Tuning a minibinder against a rubrerythrin diiron-binding domain

The target is a rubrerythrin diiron-binding domain-containing protein from Chloroflexota, and the sequence here may be just one domain of it. The site is a helical face where hydrophobic and aromatic side chains lie among charged ones. The binder is an 80-residue miniprotein that meets this face with its second helix. All the structures and binding outcomes below come from computation, not from measurement.

Target sequence: MTNQVESALKALEDAKCLEQEGQDFYQRAAQRTGSETGKEVFLSLLRDEVMHQRLIQRQIDQLSSEGTWAELPESGMETCDLNEDIFPQGRQGLEKAVHADITEAEALIVAMEFETKGYDLYRREAKAATDPLARATYEFLATQERMHFDLLMANYEAMVHYGGWAG

Starting binder: HKSKEMIAGEERLAEVAELEKQGLIPTLDDLWGVRKKLIINIMKLALATKGKDDPTAKEILAKLHAALAETNAKIAKKQQ

In silico complex, binder last:
Amino acid sequence: MTNQVESALKALEDAKCLEQEGQDFYQRAAQRTGSETGKEVFLSLLRDEVMHQRLIQRQIDQLSSEGTWAELPESGMETCDLNEDIFPQGRQGLEKAVHADITEAEALIVAMEFETKGYDLYRREAKAATDPLARATYEFLATQERMHFDLLMANYEAMVHYGGWAG
Amino acid sequence: HKSKEMIAGEERLAEVAELEKQGLIPTLDDLWGVRKKLIINIMKLALATKGKDDPTAKEILAKLHAALAETNAKIAKKQQ
Repeated sequence: MTNQVESALKALEDAKCLEQEGQDFYQRAAQRTGSETGKEVFLSLLRDEVMHQRLIQRQIDQLSSEGTWAELPESGMETCDLNEDIFPQGRQGLEKAVHADITEAEALIVAMEFETKGYDLYRREAKAATDPLARATYEFLATQERMHFDLLMANYEAMVHYGGWAG
Repeated sequence: HKSKEMIAGEERLAEVAELEKQGLIPTLDDLWGVRKKLIINIMKLALATKGKDDPTAKEILAKLHAALAETNAKIAKKQQ
């Protein structure tokens, strides 16, 4: 029991760190892009990463206090409200990082590598999980990372082939 | 002289070929993982060679695209 809880908490802490790194990356990517459509792509991913961190923290709290996994909330995982000003103040649009096509394409590739790292982590943890709620938690996160990868790929293809963002 | 992107692409192709030689039946999740890695290698090599006439890079890209198409076909078959 104690060893299994400690191992589960370690994996969840690793997952939390990964989601926090994603938030940092997407926040900076949104600030650097000159395209409004591109900014919204990164902001939508940022909102999802914040939601993923909250889900992970809930599991950490539950395991720490009760020694059990929590059920996934179905309707309580609504879109994160970014009105809490996740971006640093006073820097909107002032950083002259409109090194357009190459910088944005490189950011999309880095984002896709990040989503792959997350997908690999969550898939491994889902396969190793013996608790059905643990497995469901990691399967959900793996599915989210796959969807993020596909969104990023669609935008990379639009940029390379048409010079724009797909949204 | 091969760039790091070309070397990474060749290593990816060898890895995929080795998995097929071992005769393992990949799960749908395994195939999604292979797909993601192939796409990243394609994008990195294509960006690194943008605007250049590099026949070796073009050959590697063609092989990566063929592996991707095969992976996508396997995914579609398992989703039936």

In the starting model, binder residues D29 and D30 sit by target Y119 and R123. Binder W32, R35, K36 and I39 follow, around target R146, F149, D150 and M153, and then I40, M43, K44 and L47 reach across target M112, E113, I109 and E106. Any residue numbered above 80 is the target's. Each variant is made from the running best, initially the starting binder, and compared with it.

I40V is a predicted loss for binding. Binder I40 rests against target M112, E113 and F149, and with valine the complex can no longer be modelled reliably. Valine keeps the branched shape but is one carbon shorter, so it probably fills that space less well.

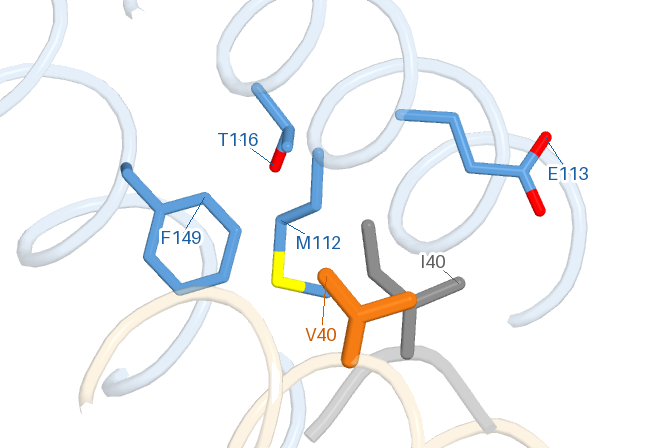
I40V beside target M112, E113, T116 and F149, with the old side chain in gray, the new one in orange and target residues in blue. In every panel, a dashed line is a polar contact in that particular model; a bond that most other predictions lack is treated as absent in the text.

With W32Y evaluated, the binder is predicted to bind about as strongly as the running best. Tryptophan lies against target R146, whereas tyrosine touches D85 and the binder settles differently. Binder D29 gains a salt bridge to K127, R35 gains one to D85, and K36 meets F87. In exchange, K36 leaves Y119 and F149, and I39 leaves F149. These changes seem to cancel, and the substitution is not kept.

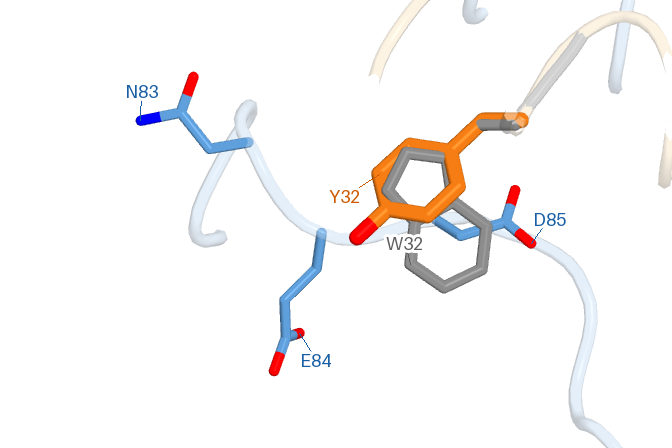
W32Y near target N83, E84 and D85, with the old binder superposed on the new pose.

For the binder in complex with the target, L47I is predicted to reduce affinity. Binder L47 contacts target E106 and I109 at one end of the interface, and the isoleucine variant has no dependable placement. The two side chains are the same size, so shape may be the issue: isoleucine branches closer to the backbone and is less at home in a helix.

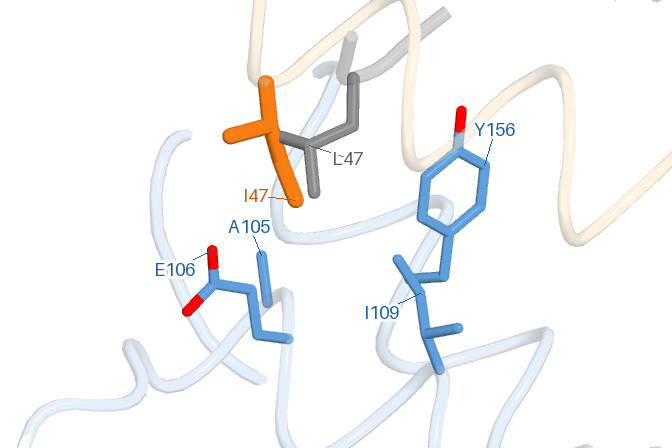
L47I with target A105, E106, I109 and Y156.

The calculations indicate that R35N is roughly neutral toward complex formation. Binder R35 forms a salt bridge with target D150, while asparagine finds no lasting partner. The binder moves, and its I40 loses touch with M112. Since the outcome hardly changes, that salt bridge looks dispensable. The running best keeps R35.

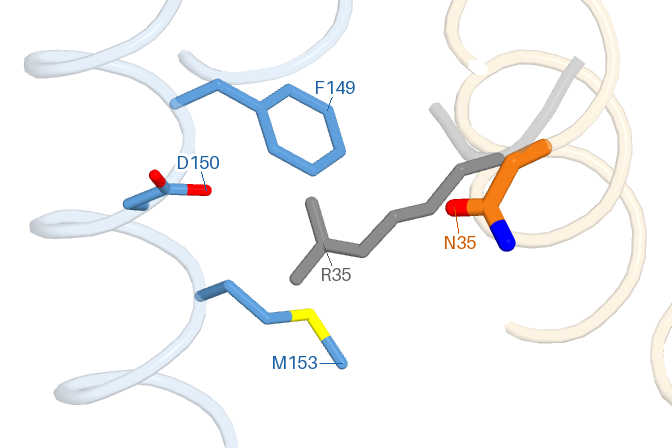
R35N with target F149, D150 and M153.

With D29S+D30E+K36R, the binder is expected to bind the target less tightly. Originally, binder D29 lies against target R123 and makes backbone hydrogen bonds to Y119 and R123, D30 pairs with R123, and K36 runs among T116, Y119, R146 and F149. The variant gives no trustworthy complex. A bulkier cation beside R146 could be awkward, but the blame cannot be divided among the three substitutions.

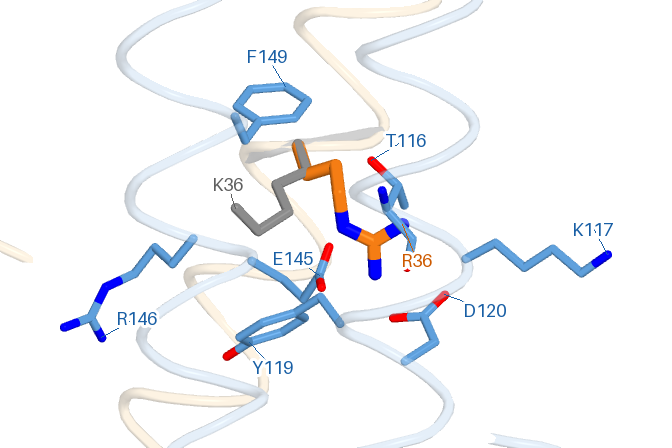
K36R among target T116, Y119, R146 and F149, with the variant overlaid on the earlier design's pose.

The D29S+I40A+M43L variant is predicted to bind the target worse. Besides altering position 29, it trims binder I40 and replaces M43, which reaches target I109, M112 and Y156. No convincing bound arrangement emerges. Alanine at 40 removes even more hydrocarbon than valine did, so it is a reasonable suspect, though the other substitutions may contribute.

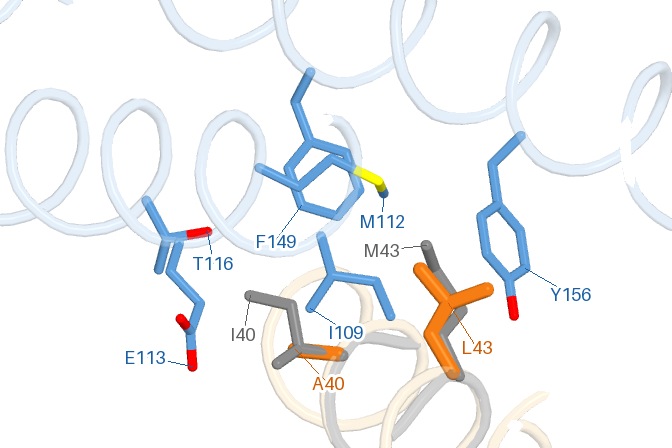
M43L and I40A near target I109, M112, F149 and Y156, with the variant overlaid on the earlier design's pose.

W32L+I39W+M43W is a computed loss for binding. It removes the binder's ring next to target R146 and puts large rings at 39, where isoleucine touches F149 and M153, and at 43, where methionine touches I109, M112 and Y156. How this variant would dock is uncertain. Two tryptophans a helical turn apart may crowd the surface, but their effect is mixed up with that of losing W32.

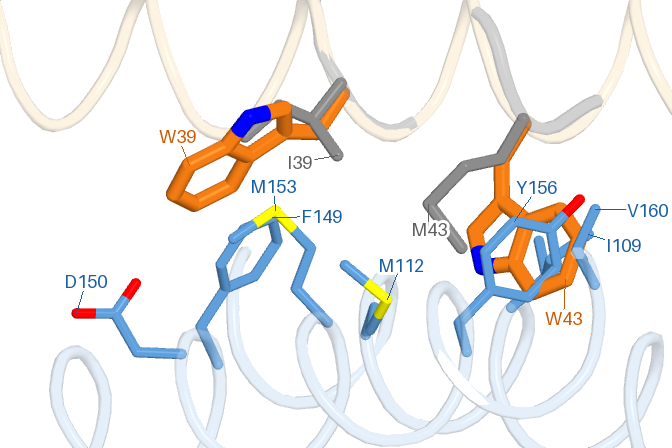
M43W and I39W near target I109, M112, F149, M153 and Y156, with the variant overlaid on the earlier design's pose.

Evaluating R35V gives a binder with about the same predicted strength as the running best. The salt bridge to target D150 goes, and valine makes no consistent contact. As the binder repositions, its D29 pairs with R146 and its W32 picks up Y119 and F149, while I39 loses F149. A polar and a hydrophobic replacement have now both been tolerated, suggesting that position 35 contributes little. This one is not carried forward either.

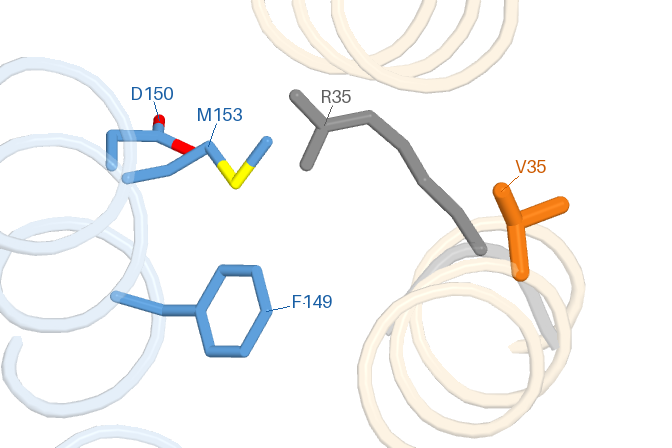
R35V with target F149, D150 and M153.

In the modelled complex, I40L+K44R+L47W is an affinity-reducing change. It reshapes binder I40 over target M112 and F149, enlarges L47 by E106 and I109, and replaces K44, which lies along I109 and forms a salt bridge with E113. The model cannot place the variant with confidence. Arginine preserves the charge, so a poorer fit somewhere in this stretch seems the likelier cause.

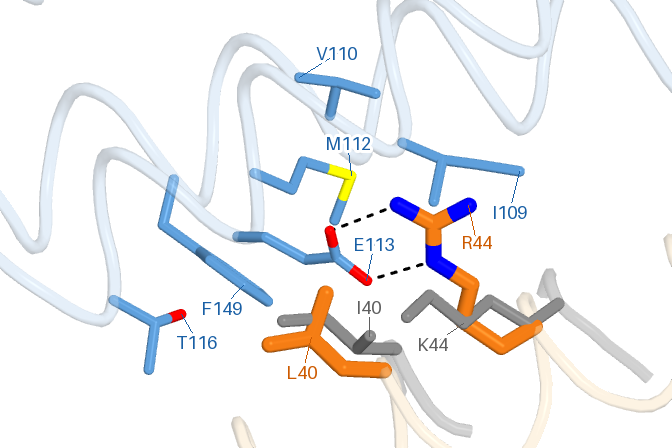
I40L and K44R with target I109, M112, E113 and F149.

The calculations indicate that K44T strongly disfavors complex formation. Binder K44 does two jobs: its hydrocarbon stem covers target I109 and E113, and its charged tip pairs with E113. With threonine, there is no well-defined complex. A short, neutral side chain is poorly suited to either job, which would account for so large a drop from one substitution.

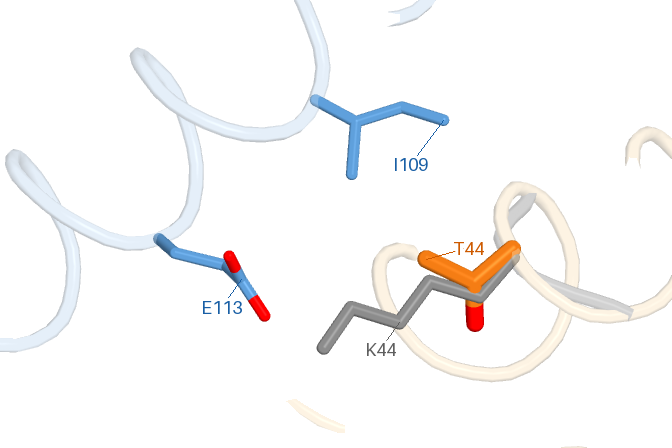
K44T by target I109 and E113, with the variant overlaid on the earlier design's pose.

With K36F+I39L+I40Y, the binder appears in the model to bind less tightly. The original side chains at all three binder positions touch target F149, and the variant's binding mode is unresolved. Two rigid rings around that phenylalanine may be too much bulk, although no single substitution can be faulted from this result.

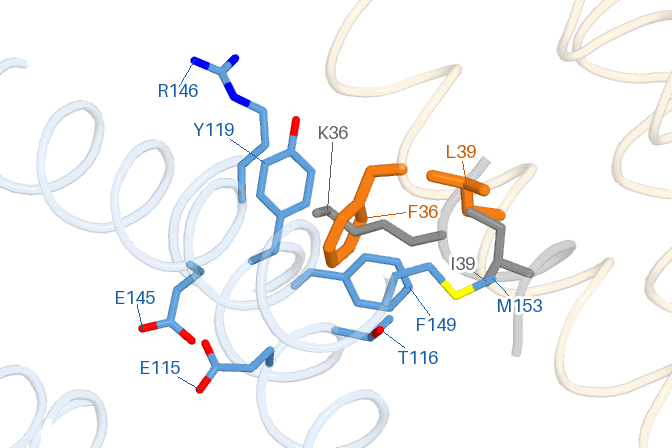
K36F and I39L with target T116, Y119, R146, F149 and M153.

The L47E variant is expected to bind the target worse. It trades the leucine against target E106 and I109 for an acid, and no reliable complex results. Repulsion from E106 is plausible, but uncharged isoleucine also lost ground here, so the simpler reading is that leucine's particular hydrophobic shape suits the spot.

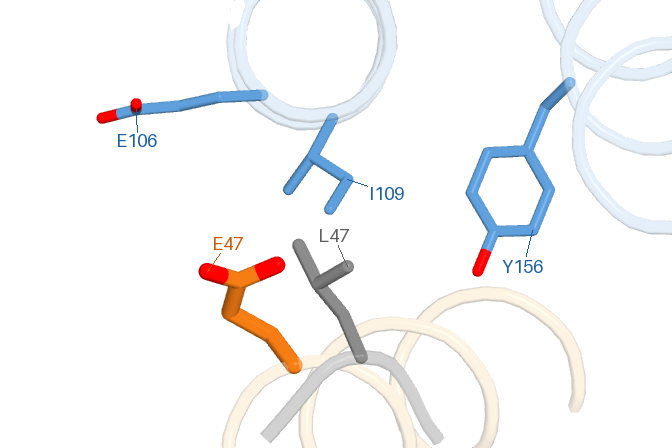
L47E with target E106, I109 and Y156.

D30M+I39L+K44A is a predicted loss for binding. It removes the binder charges that pair with target R123 and E113, and changes the branching of the side chain over F149 and M153. The variant's position on the target is left in doubt. Losing K44 is a likely contributor given K44T, but the roles of D30M and I39L cannot be separated out.

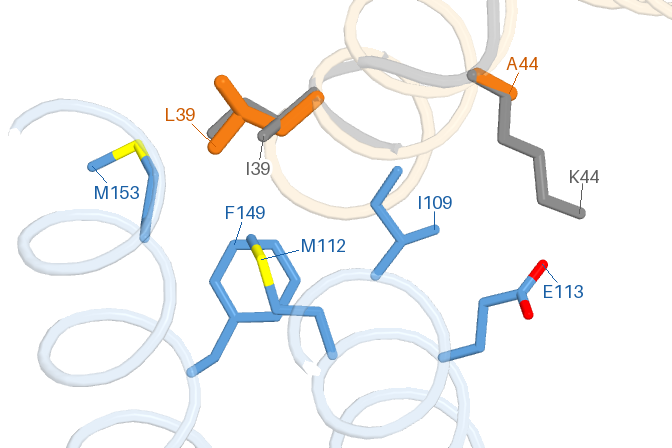
I39L and K44A near target I109, E113, F149 and M153, with the variant overlaid on the earlier design's pose.

With D29A+G33A+I39K evaluated, the binder is predicted to bind far more strongly than the running best. Binder G33 only grazes target Y119, whereas A33 nestles against both Y119 and R123. A29 still touches R123 and keeps the backbone hydrogen bond to Y119, though not the one to R123. K39 retains isoleucine's contacts with F149 and M153, presumably through its hydrocarbon stem. The binder also shifts, bringing its K37 against T116 and near the like charge of R123, while I40 loses M112 and L47 loses I109.

Alanine at 33 plausibly fills a small gap, and both new alanines should favor the helix, but no variant isolates any of these substitutions. All three are carried forward as the running best.

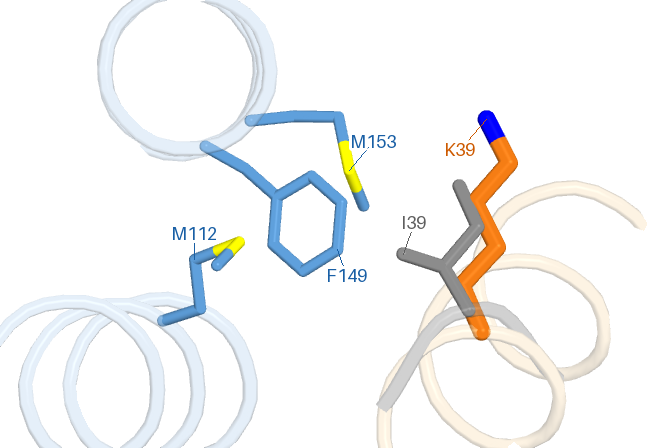
I39K with target M112, F149 and M153.

For this binder in complex with the target, D30L+K36R+K37R is predicted to reduce affinity sharply. In the running best, binder D30 pairs with target R123, K36 lies close to the like-charged R146, and K37 forms a salt bridge with D120 while sitting near R123. The variant yields no credible docking. Removing an acid and enlarging two cations beside target arginines may worsen both charge balance and fit.

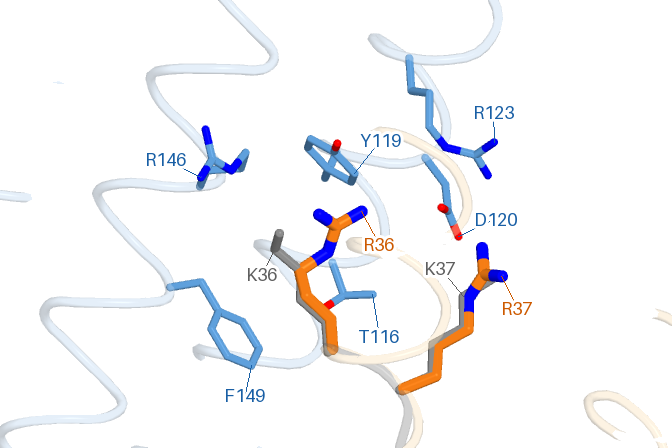
K36R and K37R near target D120, R123 and R146, with the variant overlaid on the earlier design's pose.

The calculations indicate that A29R+A33V+K39L strongly disfavors complex formation. Binder A29 and A33 sit close against target Y119 and R123, and K39 covers F149 and M153. After the substitutions, the model finds no secure arrangement. Arginine adds positive charge by R123 and valine adds width where a methyl group fit, so either could hurt. An effect of K39L cannot be excluded.

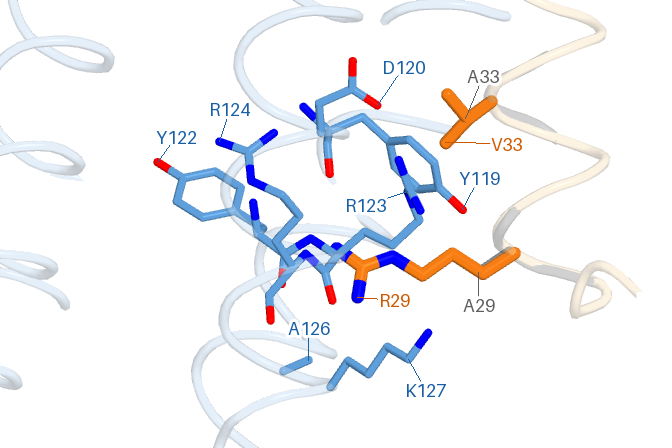
A29R and A33V near target Y119, D120, R123 and K127, with the variant overlaid on the earlier design's pose.

With W32H, the binder is expected to bind the target much less tightly. In the running best, binder W32 spans target Y119 and R146, and the histidine variant cannot be reliably placed. Tyrosine was tolerated in the starting design, so the position may want a broad aromatic surface that the smaller, more polar histidine lacks. The backgrounds differ, though, which limits the comparison.

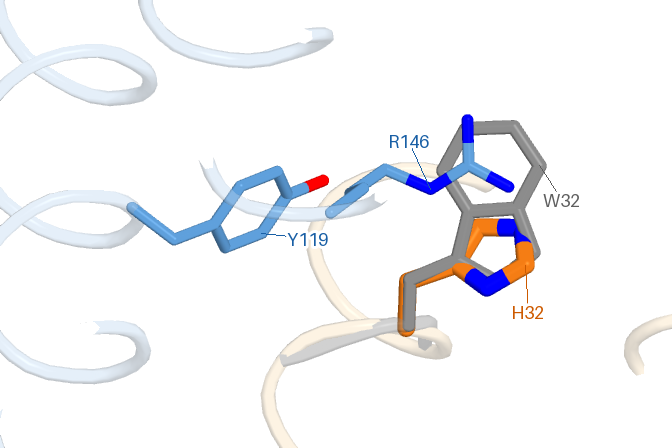
W32H by target Y119 and R146, with the variant overlaid on the earlier design's pose.

The K36M variant is predicted to bind the target far better. Binder K36 touches target Y119, F149 and R146, putting its positive charge next to the arginine's. M36 keeps Y119 and F149, adds T116 and no longer contacts R146. Binder K37 also comes near the like-charged R124, apparently at a tolerable cost. Methionine is slender and flexible like lysine but uncharged, so it probably preserves the fit while relieving repulsion. That reading also fits the losses with charged arginine and rigid phenylalanine, though both came with other substitutions. K36M is kept.

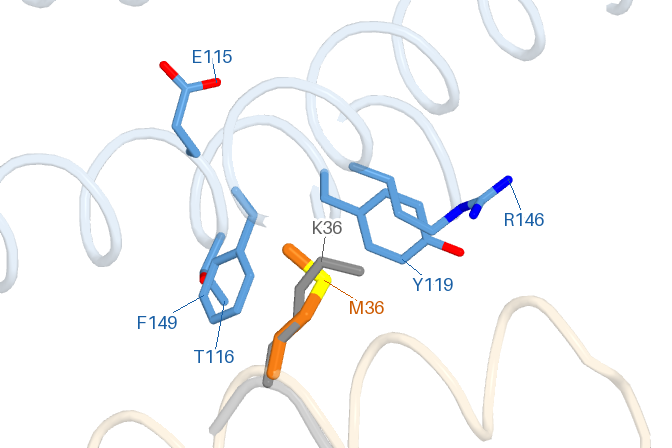
K36M with target T116, Y119, R146 and F149.

The best design overall is the starting binder with D29A+G33A+K36M+I39K. It is predicted to bind far better than the start, and its interface is modelled with confidence.

Final binder: HKSKEMIAGEERLAEVAELEKQGLIPTLADLWAVRMKLKINIMKLALATKGKDDPTAKEILAKLHAALAETNAKIAKKQQ

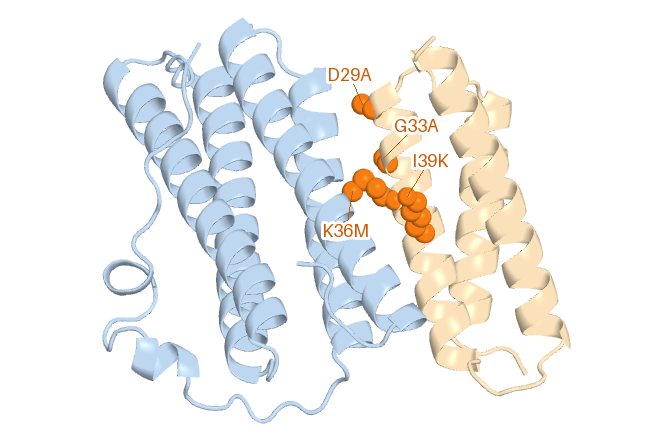
The whole final complex, with the target in pale blue, the binder in pale orange and side chains that differ from the start as orange spheres.

The predictions favor a helix that fits this face closely with mostly modest side chains. The clearest evidence comes from single substitutions at the binder's positions 32, 36, 40, 44 and 47. They favor a large aromatic at 32 by target Y119 and R146, a flexible, uncharged methionine at 36 among T116, Y119 and F149, isoleucine at 40 over M112 and F149, lysine at 44 to cover I109 and pair with E113, and leucine at 47 by E106.

Other preferences rest on combined substitutions and are less certain: alanines at binder positions 29 and 33 against target Y119 and R123, lysine at 39 across F149 and M153, and methionine at 43 by I109, M112 and Y156. The final model also keeps salt bridges from binder D30 to R123 and from K37 to D120, while position 35 appears forgiving. The predictions argue against a positive charge at 36, histidine at 32, shortening 40 or 44, isoleucine or glutamate at 47, and, more tentatively, loading the middle of the helix with bulky rings.